# Reshaping a minibinder against Pandoraea PII uridylyl-transferase

The binder covers a surface of beta strands and flanking loops on PII uridylyl-transferase from Pandoraea. Aromatic side chains line these strands, while the loops carry histidines and charged residues.

Target sequence, possibly a single domain: MHGCQLTFYTQQNHRHGHQPVAEWIMSEVRQLGIRGATLFVGTEGIDHVGKRHAARFFELAEQPIEVVLAITDEEAERLLDVIRAQRVHVFYTRFPIEFGMLGDG

Starting minibinder, 76 residues: GPPDVEVFPIEEDDEIVDPDGKTRYREEASAEIEYEPTPDPNRVIANVRVELDIIDPDDDVVYTFVTEDRIVALPS

Predicted complex (target, then binder):
Amino acid sequence: MHGCQLTFYTQQNHRHGHQPVAEWIMSEVRQLGIRGATLFVGTEGIDHVGKRHAARFFELAEQPIEVVLAITDEEAERLLDVIRAQRVHVFYTRFPIEFGMLGDG
Amino acid sequence: GPPDVEVFPIEEDDEIVDPDGKTRYREEASAEIEYEPTPDPNRVIANVRVELDIIDPDDDVVYTFVTEDRIVALPS
């Protein structure tokens, strides 16, 4: 089937209300009945000279997080509409993909 | 071709703070996308690098989170 890979890029210290944005997105995905969301935690970052205290906090305490979905375009629009309505600041990409379950046909 | 990047506006209800809640940071994102062909003409690889800059109240970048992905996508 054709749909999209929708990827949200955030980090643990970016909050919406009392929880990280990534956890909020995962909760909304479940409430919408969308399946196939995966959360990835990265390890890469770049510190900046002259801001050692702040840089060390983010380097040691926080990691980049991706929420990745392979979903239909209709499901993507429903999720993006919810995020827009809640005015959540989150970066995303969307790529057209083919996806499916092997063994069904 | 496919959409490269879409960004939601910055909203006042989101926050990035240190553990003490005293310093508020902003986040700015950018992406670099490079496409490479595959042996299947109905498939391309999108190599995606995303940087999330964490910016302090003095408008200085204090840290940058980096993610890199390879995505098998449909050609435009």

All structures and outcomes here come from computation, and none from laboratory measurement. Each round modifies the working design, the best so far, and is compared with it. Residues belong to the binder unless marked as the target's.

## Round 1: asparagine in place of Pro9, isoleucine in place of Leu52

With this pair, binding is expected to stay about level, so the starting design remains. Isoleucine on strand 4 rests against target Tyr9 and Thr10, as the similarly sized leucine does. Asn9 gives up only a glancing contact with target His89.

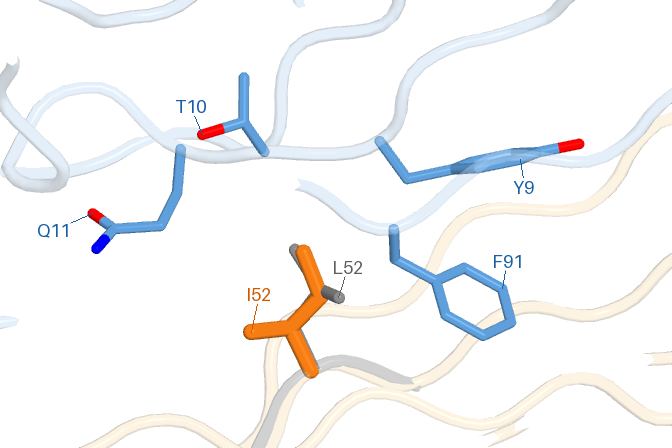
Isoleucine (orange) in place of Leu52 (gray), with target Tyr9, Thr10, Gln11 and Phe91 (blue). Dashes in these pictures mark polar contacts in a single prediction; the description keeps to bonds found in a majority of the models.

## Round 2: serine in place of Asp13, tyrosine in place of Asp14 and Thr67, methionine in place of Arg43

I'd call this set a heavy loser for predicted binding, and it is dropped. In the working design, loop residue Asp14 hydrogen-bonds to target His14, Arg43 pairs with target Glu98, and Thr67 hydrogen-bonds to target Glu66. Disturbing these polar links may be costly, but the variant cannot be placed reliably, so its contacts are unknown.

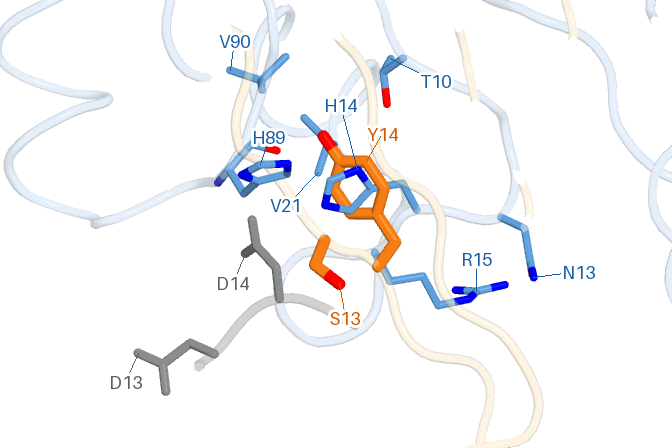
Tyrosine in place of Asp14 and serine in place of Asp13, overlaid on the earlier pose near target His14, Arg15 and His89.

## Round 3: tyrosine in place of Asp60

Modeling suggests that the binder roughly retains its affinity, and Asp60 stays. Tyrosine still touches target Lys51 but cannot form aspartate's salt bridge, so this loop's charge pair seems dispensable.

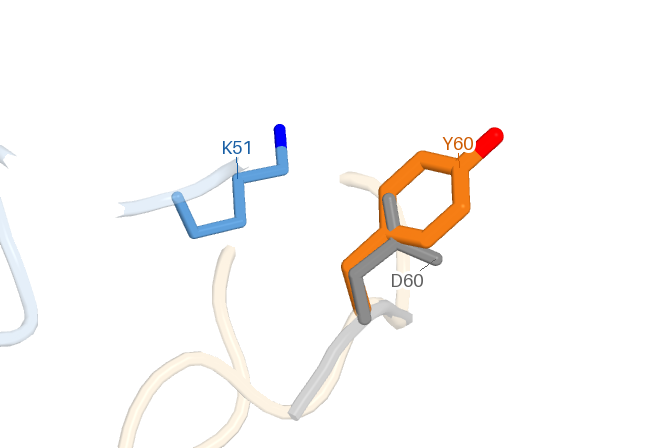
Tyrosine in place of Asp60, beside target Lys51.

## Round 4: glutamate in place of Asp14, histidine in place of Tyr63, threonine in place of Asp69, lysine in place of Ile71

This combination seems strongly unfavorable to predicted binding and is set aside. On strand 5, Tyr63 originally lies against target residues including Ile46 and Phe58, while Ile71 meets target Gln5 and Phe95. Lysine may suit that partly nonpolar site poorly, but without a trustworthy model of the complex the cause stays open.

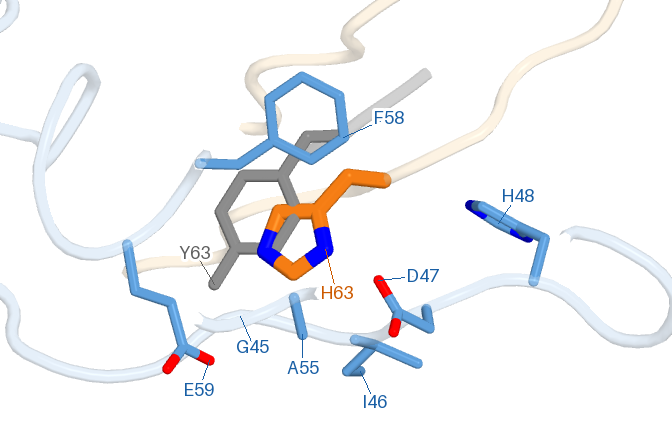
Histidine in place of Tyr63, with target Ile46, Asp47 and Phe58.

## Round 5: proline in place of Asp14, alanine in place of Arg43

Computed binding suffers greatly, and neither loop substitution is kept. No dependable arrangement emerges, though neither new side chain could reproduce the polar bonds to target His14 and Glu98. Replacing Asp14 has now accompanied three large losses, always alongside other substitutions.

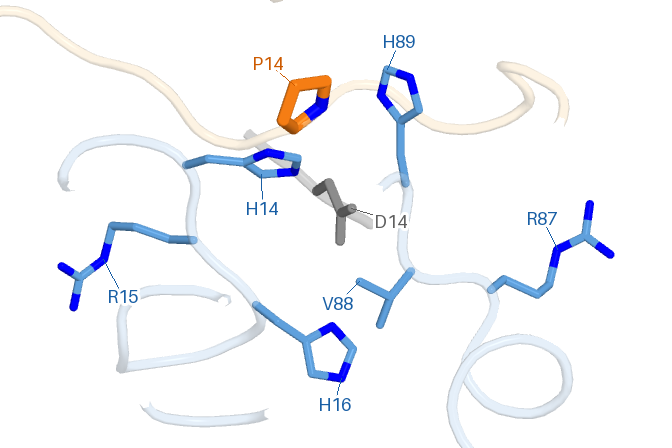
Proline in place of Asp14, near target His14 and His89.

## Round 6: glycine in place of Glu12, arginine in place of Tyr63

Once these substitutions are made, binding is expected to increase, and both enter the working design. Arg63 keeps tyrosine's contacts with target Gly45 and Phe58 and trades the rest for a salt bridge to target Asp47. Positive charge plausibly suits this acidic patch.

Gly12 brushes target Arg87 through His89, where glutamate has no lasting contact, so either substitution could contribute. Elsewhere, Glu6 gains a backbone hydrogen bond to target Arg94, while Val66 loses one to target Glu44.

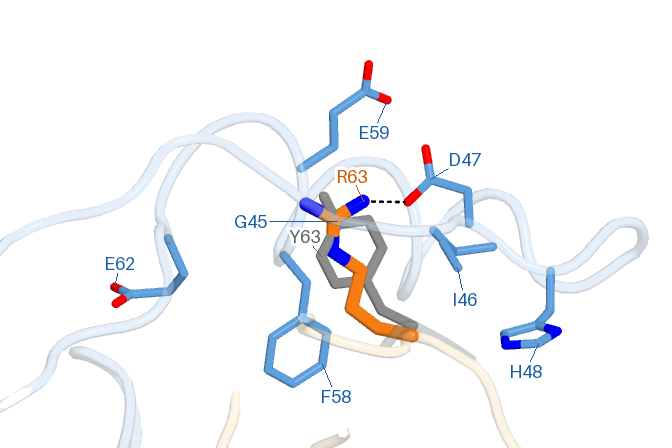
Arginine in place of Tyr63, with target Gly45, Asp47, Phe58 and Glu62.

## Round 7: glutamate in place of Arg63, proline in place of Leu74

I'd rate this pair a major loser for modeled binding, and it is discarded. Glu63 loses the salt bridge and makes no stable contact, perhaps repelled by target Asp47. Pro74 still touches target Pro96 but lacks the amide hydrogen for leucine's backbone bond to it, and contacts with target His2 and Ile97 disappear. Either change could explain the decline.

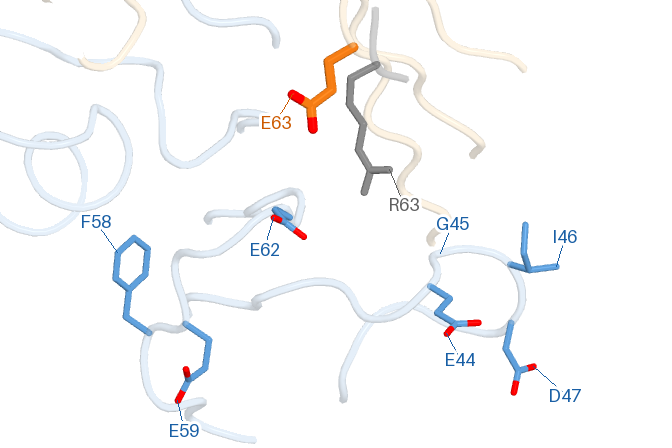
Glutamate in place of Arg63, near target Asp47, Glu59 and Glu62.

## Round 8: phenylalanine in place of Thr67

Modeling suggests that the binder gains affinity, and Phe67 is carried forward. On strand 5, threonine touches target Pro64 and hydrogen-bonds to target Glu66. Phenylalanine gives up that bond, stays against both residues and also reaches target Tyr9 and Ile65. Since it is the only substitution, the gain belongs to it, probably because broader packing outweighs the lost bond. The similar tyrosine in round 2 comes with other changes that could mask any benefit.

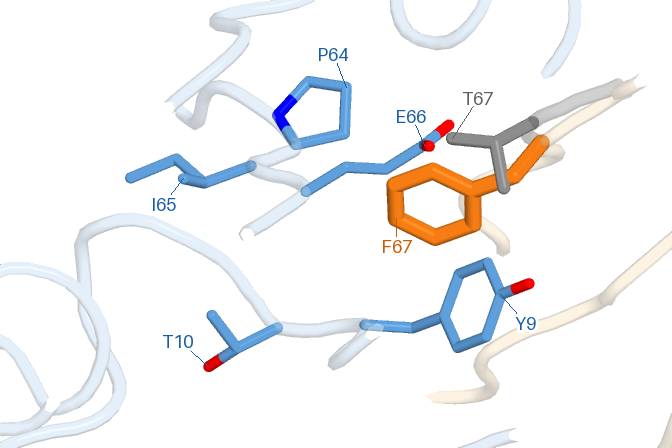
Phenylalanine in place of Thr67, with target Tyr9, Pro64, Ile65 and Glu66.

## Round 9: isoleucine in place of Val48, valine in place of Leu74

These substitutions seem inconsequential for predicted binding and are not adopted. Ile48 on strand 4 maintains the contact with target Phe95. Val74, unlike proline, preserves the backbone hydrogen bond to target Pro96, which may matter more than side-chain size.

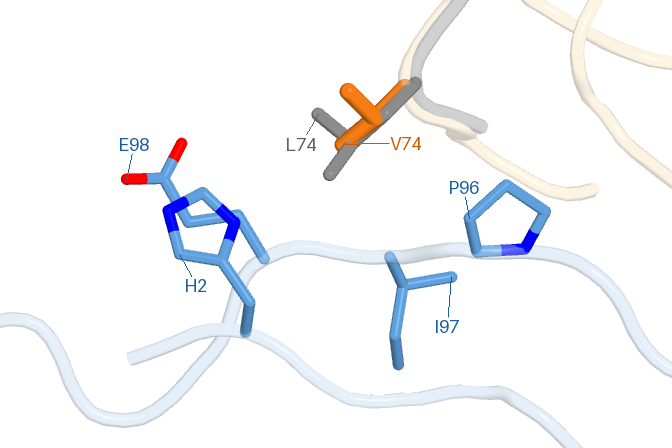
Valine in place of Leu74, with target His2, Pro96, Ile97 and Glu98.

## Round 10: tyrosine in place of Val5 and Phe8, arginine in place of Glu6 and Ile33

Here predicted binding suffers, and the working design stands. On strand 1, Glu6 makes a salt bridge and a backbone bond with target Arg94, whereas Arg6 only grazes it, possibly through charge repulsion. Tyr8 loses a backbone bond to target Tyr92. Tyr5 still meets target Phe95, but Arg33 no longer does, so several losses could share the blame.

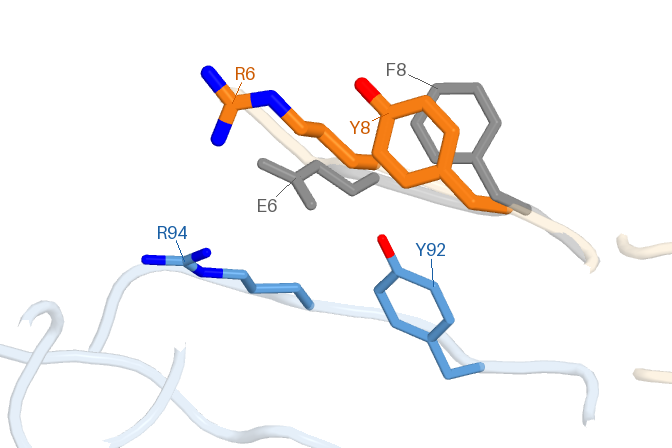
Arginine in place of Glu6 and tyrosine in place of Phe8, with target Tyr92 and Arg94.

## Round 11: valine in place of Ile16

With valine, binding is expected to hold about level, and Ile16 stays. The smaller branched side chain on strand 2 keeps contact with target His14 and also touches target Asn13, to no evident advantage.

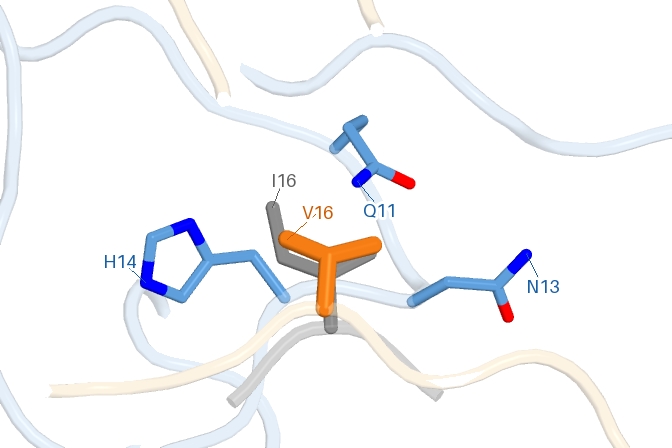
Valine in place of Ile16, with target Gln11, Asn13 and His14.

## Round 12: alanine in place of Asp4, histidine in place of Glu6, glycine in place of Phe8, tryptophan in place of Phe65

I'd call this set a winner for predicted binding, and all four join the working design. Phe65 on strand 5 touches target Gln11 and Pro64. Tryptophan, larger and carrying a ring NH, adds a hydrogen bond to target Gln11 and extends to target Glu44, Gly45 and Glu62. That is a plausible source of the gain, though it is never tested alone.

His6 and Gly8 shed side-chain contacts but keep their backbone bonds to target Arg94 and Tyr92. Ala4, like aspartate, remains peripheral.

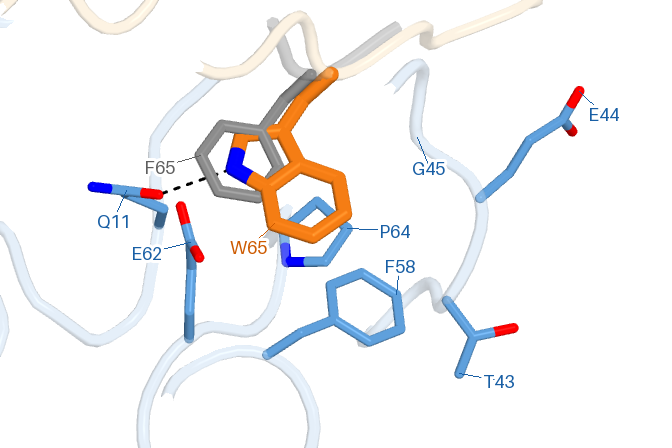
Tryptophan in place of Phe65, with target Gln11, Glu44, Gly45, Glu62 and Pro64.

## Round 13: arginine in place of Glu11 and Leu52, tyrosine in place of Ile54, glutamate in place of Asp69

Modeling indicates a large loss of affinity, and the set is rejected. Leu52 and Ile54 on strand 4 lie against target Thr10 and Gln11. Arg52 now bonds to the backbone of target Thr10, Tyr54 moves to target Phe58, and position 69 switches its hydrogen bond from target Tyr9 to target Gln5. Although Arg11 gains a backbone bond to target His89, the binder shifts and its N-terminal segment loses contacts with target Arg94 through Pro96. Extra bulk on strand 4 may force that movement.

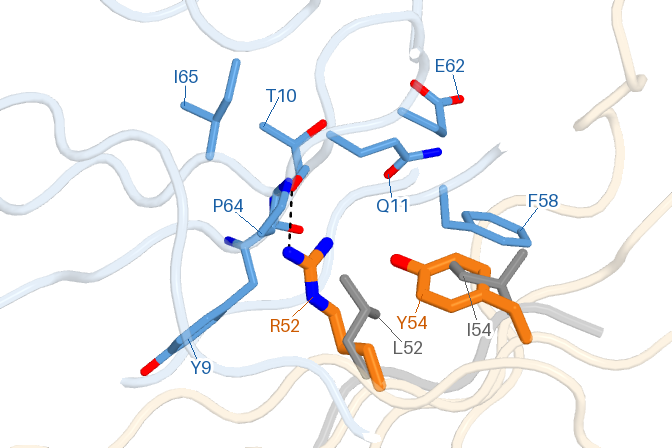
Arginine in place of Leu52 and tyrosine in place of Ile54, with target Tyr9, Thr10, Gln11 and Phe58.

## Round 14: proline in place of Gly8

Proline appears to make little difference to computed binding, and Gly8 is retained. Strand 1 loses its backbone bonds to target Tyr92 and Arg94, while Tyr35 gains contact with target Phe95 and Leu52 with target Tyr9. These may compensate, but the contacts do not fully explain the tolerance.

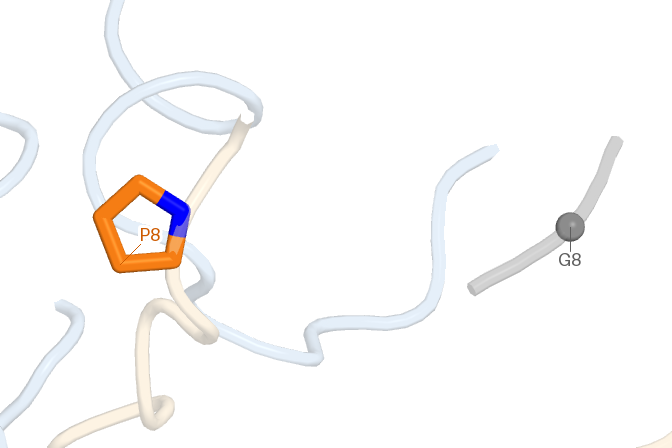
Proline in place of Gly8, with the old binder overlaid on the new pose.

## Round 15: leucine in place of Ala31, tyrosine in place of Arg43

Predicted binding is essentially unaffected, and neither is kept. Leu31 on strand 3 holds target Phe91 and adds target Thr93, while Val7 loses target Phe91. Tyr43 replaces the salt bridge to target Glu98 with a hydrogen bond, suggesting that a neutral polar partner can serve.

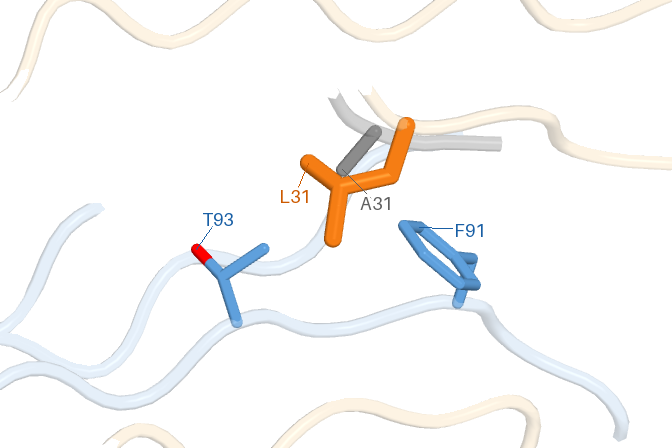
Leucine in place of Ala31, with target Phe91 and Thr93.

## Round 16: arginine in place of Glu27, serine in place of Thr64

For this variant, binding is expected to stay roughly level, leaving the working design unchanged. On strand 3, Arg27 hydrogen-bonds to target Gln11 instead of target His14 and His89, perhaps an even exchange. Ser64 retains a hydroxyl group and the hydrogen bonds to target Ile46 and His48.

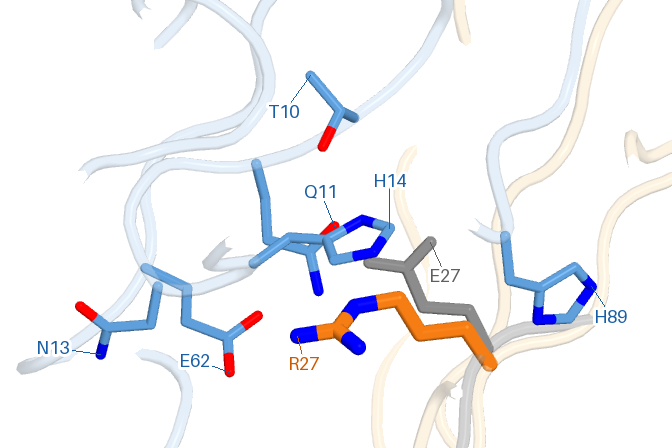
Arginine in place of Glu27, with target Gln11, His14 and His89.

## The resulting design

The best design overall comes from round 12, and its predicted binding is far better than the start's, with a confidently modeled interface. It carries Ala4, His6, Gly8, Gly12, Arg63, Trp65 and Phe67.

Final sequence: GPPAVHVGPIEGDDEIVDPDGKTRYREEASAEIEYEPTPDPNRVIANVRVELDIIDPDDDVVRTWVFEDRIVALPS

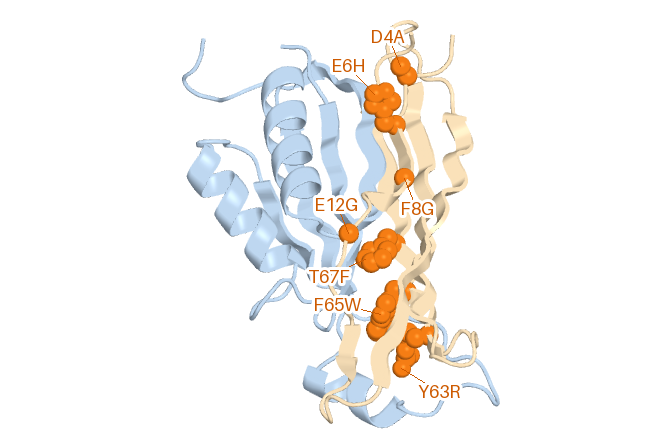
The final complex, with the target pale blue, the binder pale orange and side chains that differ from the start as orange spheres.

## What this target wants from a binder

The predictions favor broad aromatic packing from strand 5, most clearly phenylalanine at 67 against target Tyr9 and Pro64. With less certainty, because they arrive alongside other substitutions, they favor tryptophan at 65 beside target Gln11 and arginine at 63, which ends up paired with target Asp47 and Glu62.

The favored designs also cover target Phe91 and Phe95 with nonpolar residues such as Ala31, Ile33, Val48 and Ile71. They keep aspartate at 14, a polar partner for target Glu98 at 43, and a backbone NH at 74 for target Pro96.

Features to avoid, each seen only in combinations that fare worse, include negative charge at 63, proline at 74, arginine at 6, positive charge at 33 or 71, and bulky residues at 52 and 54.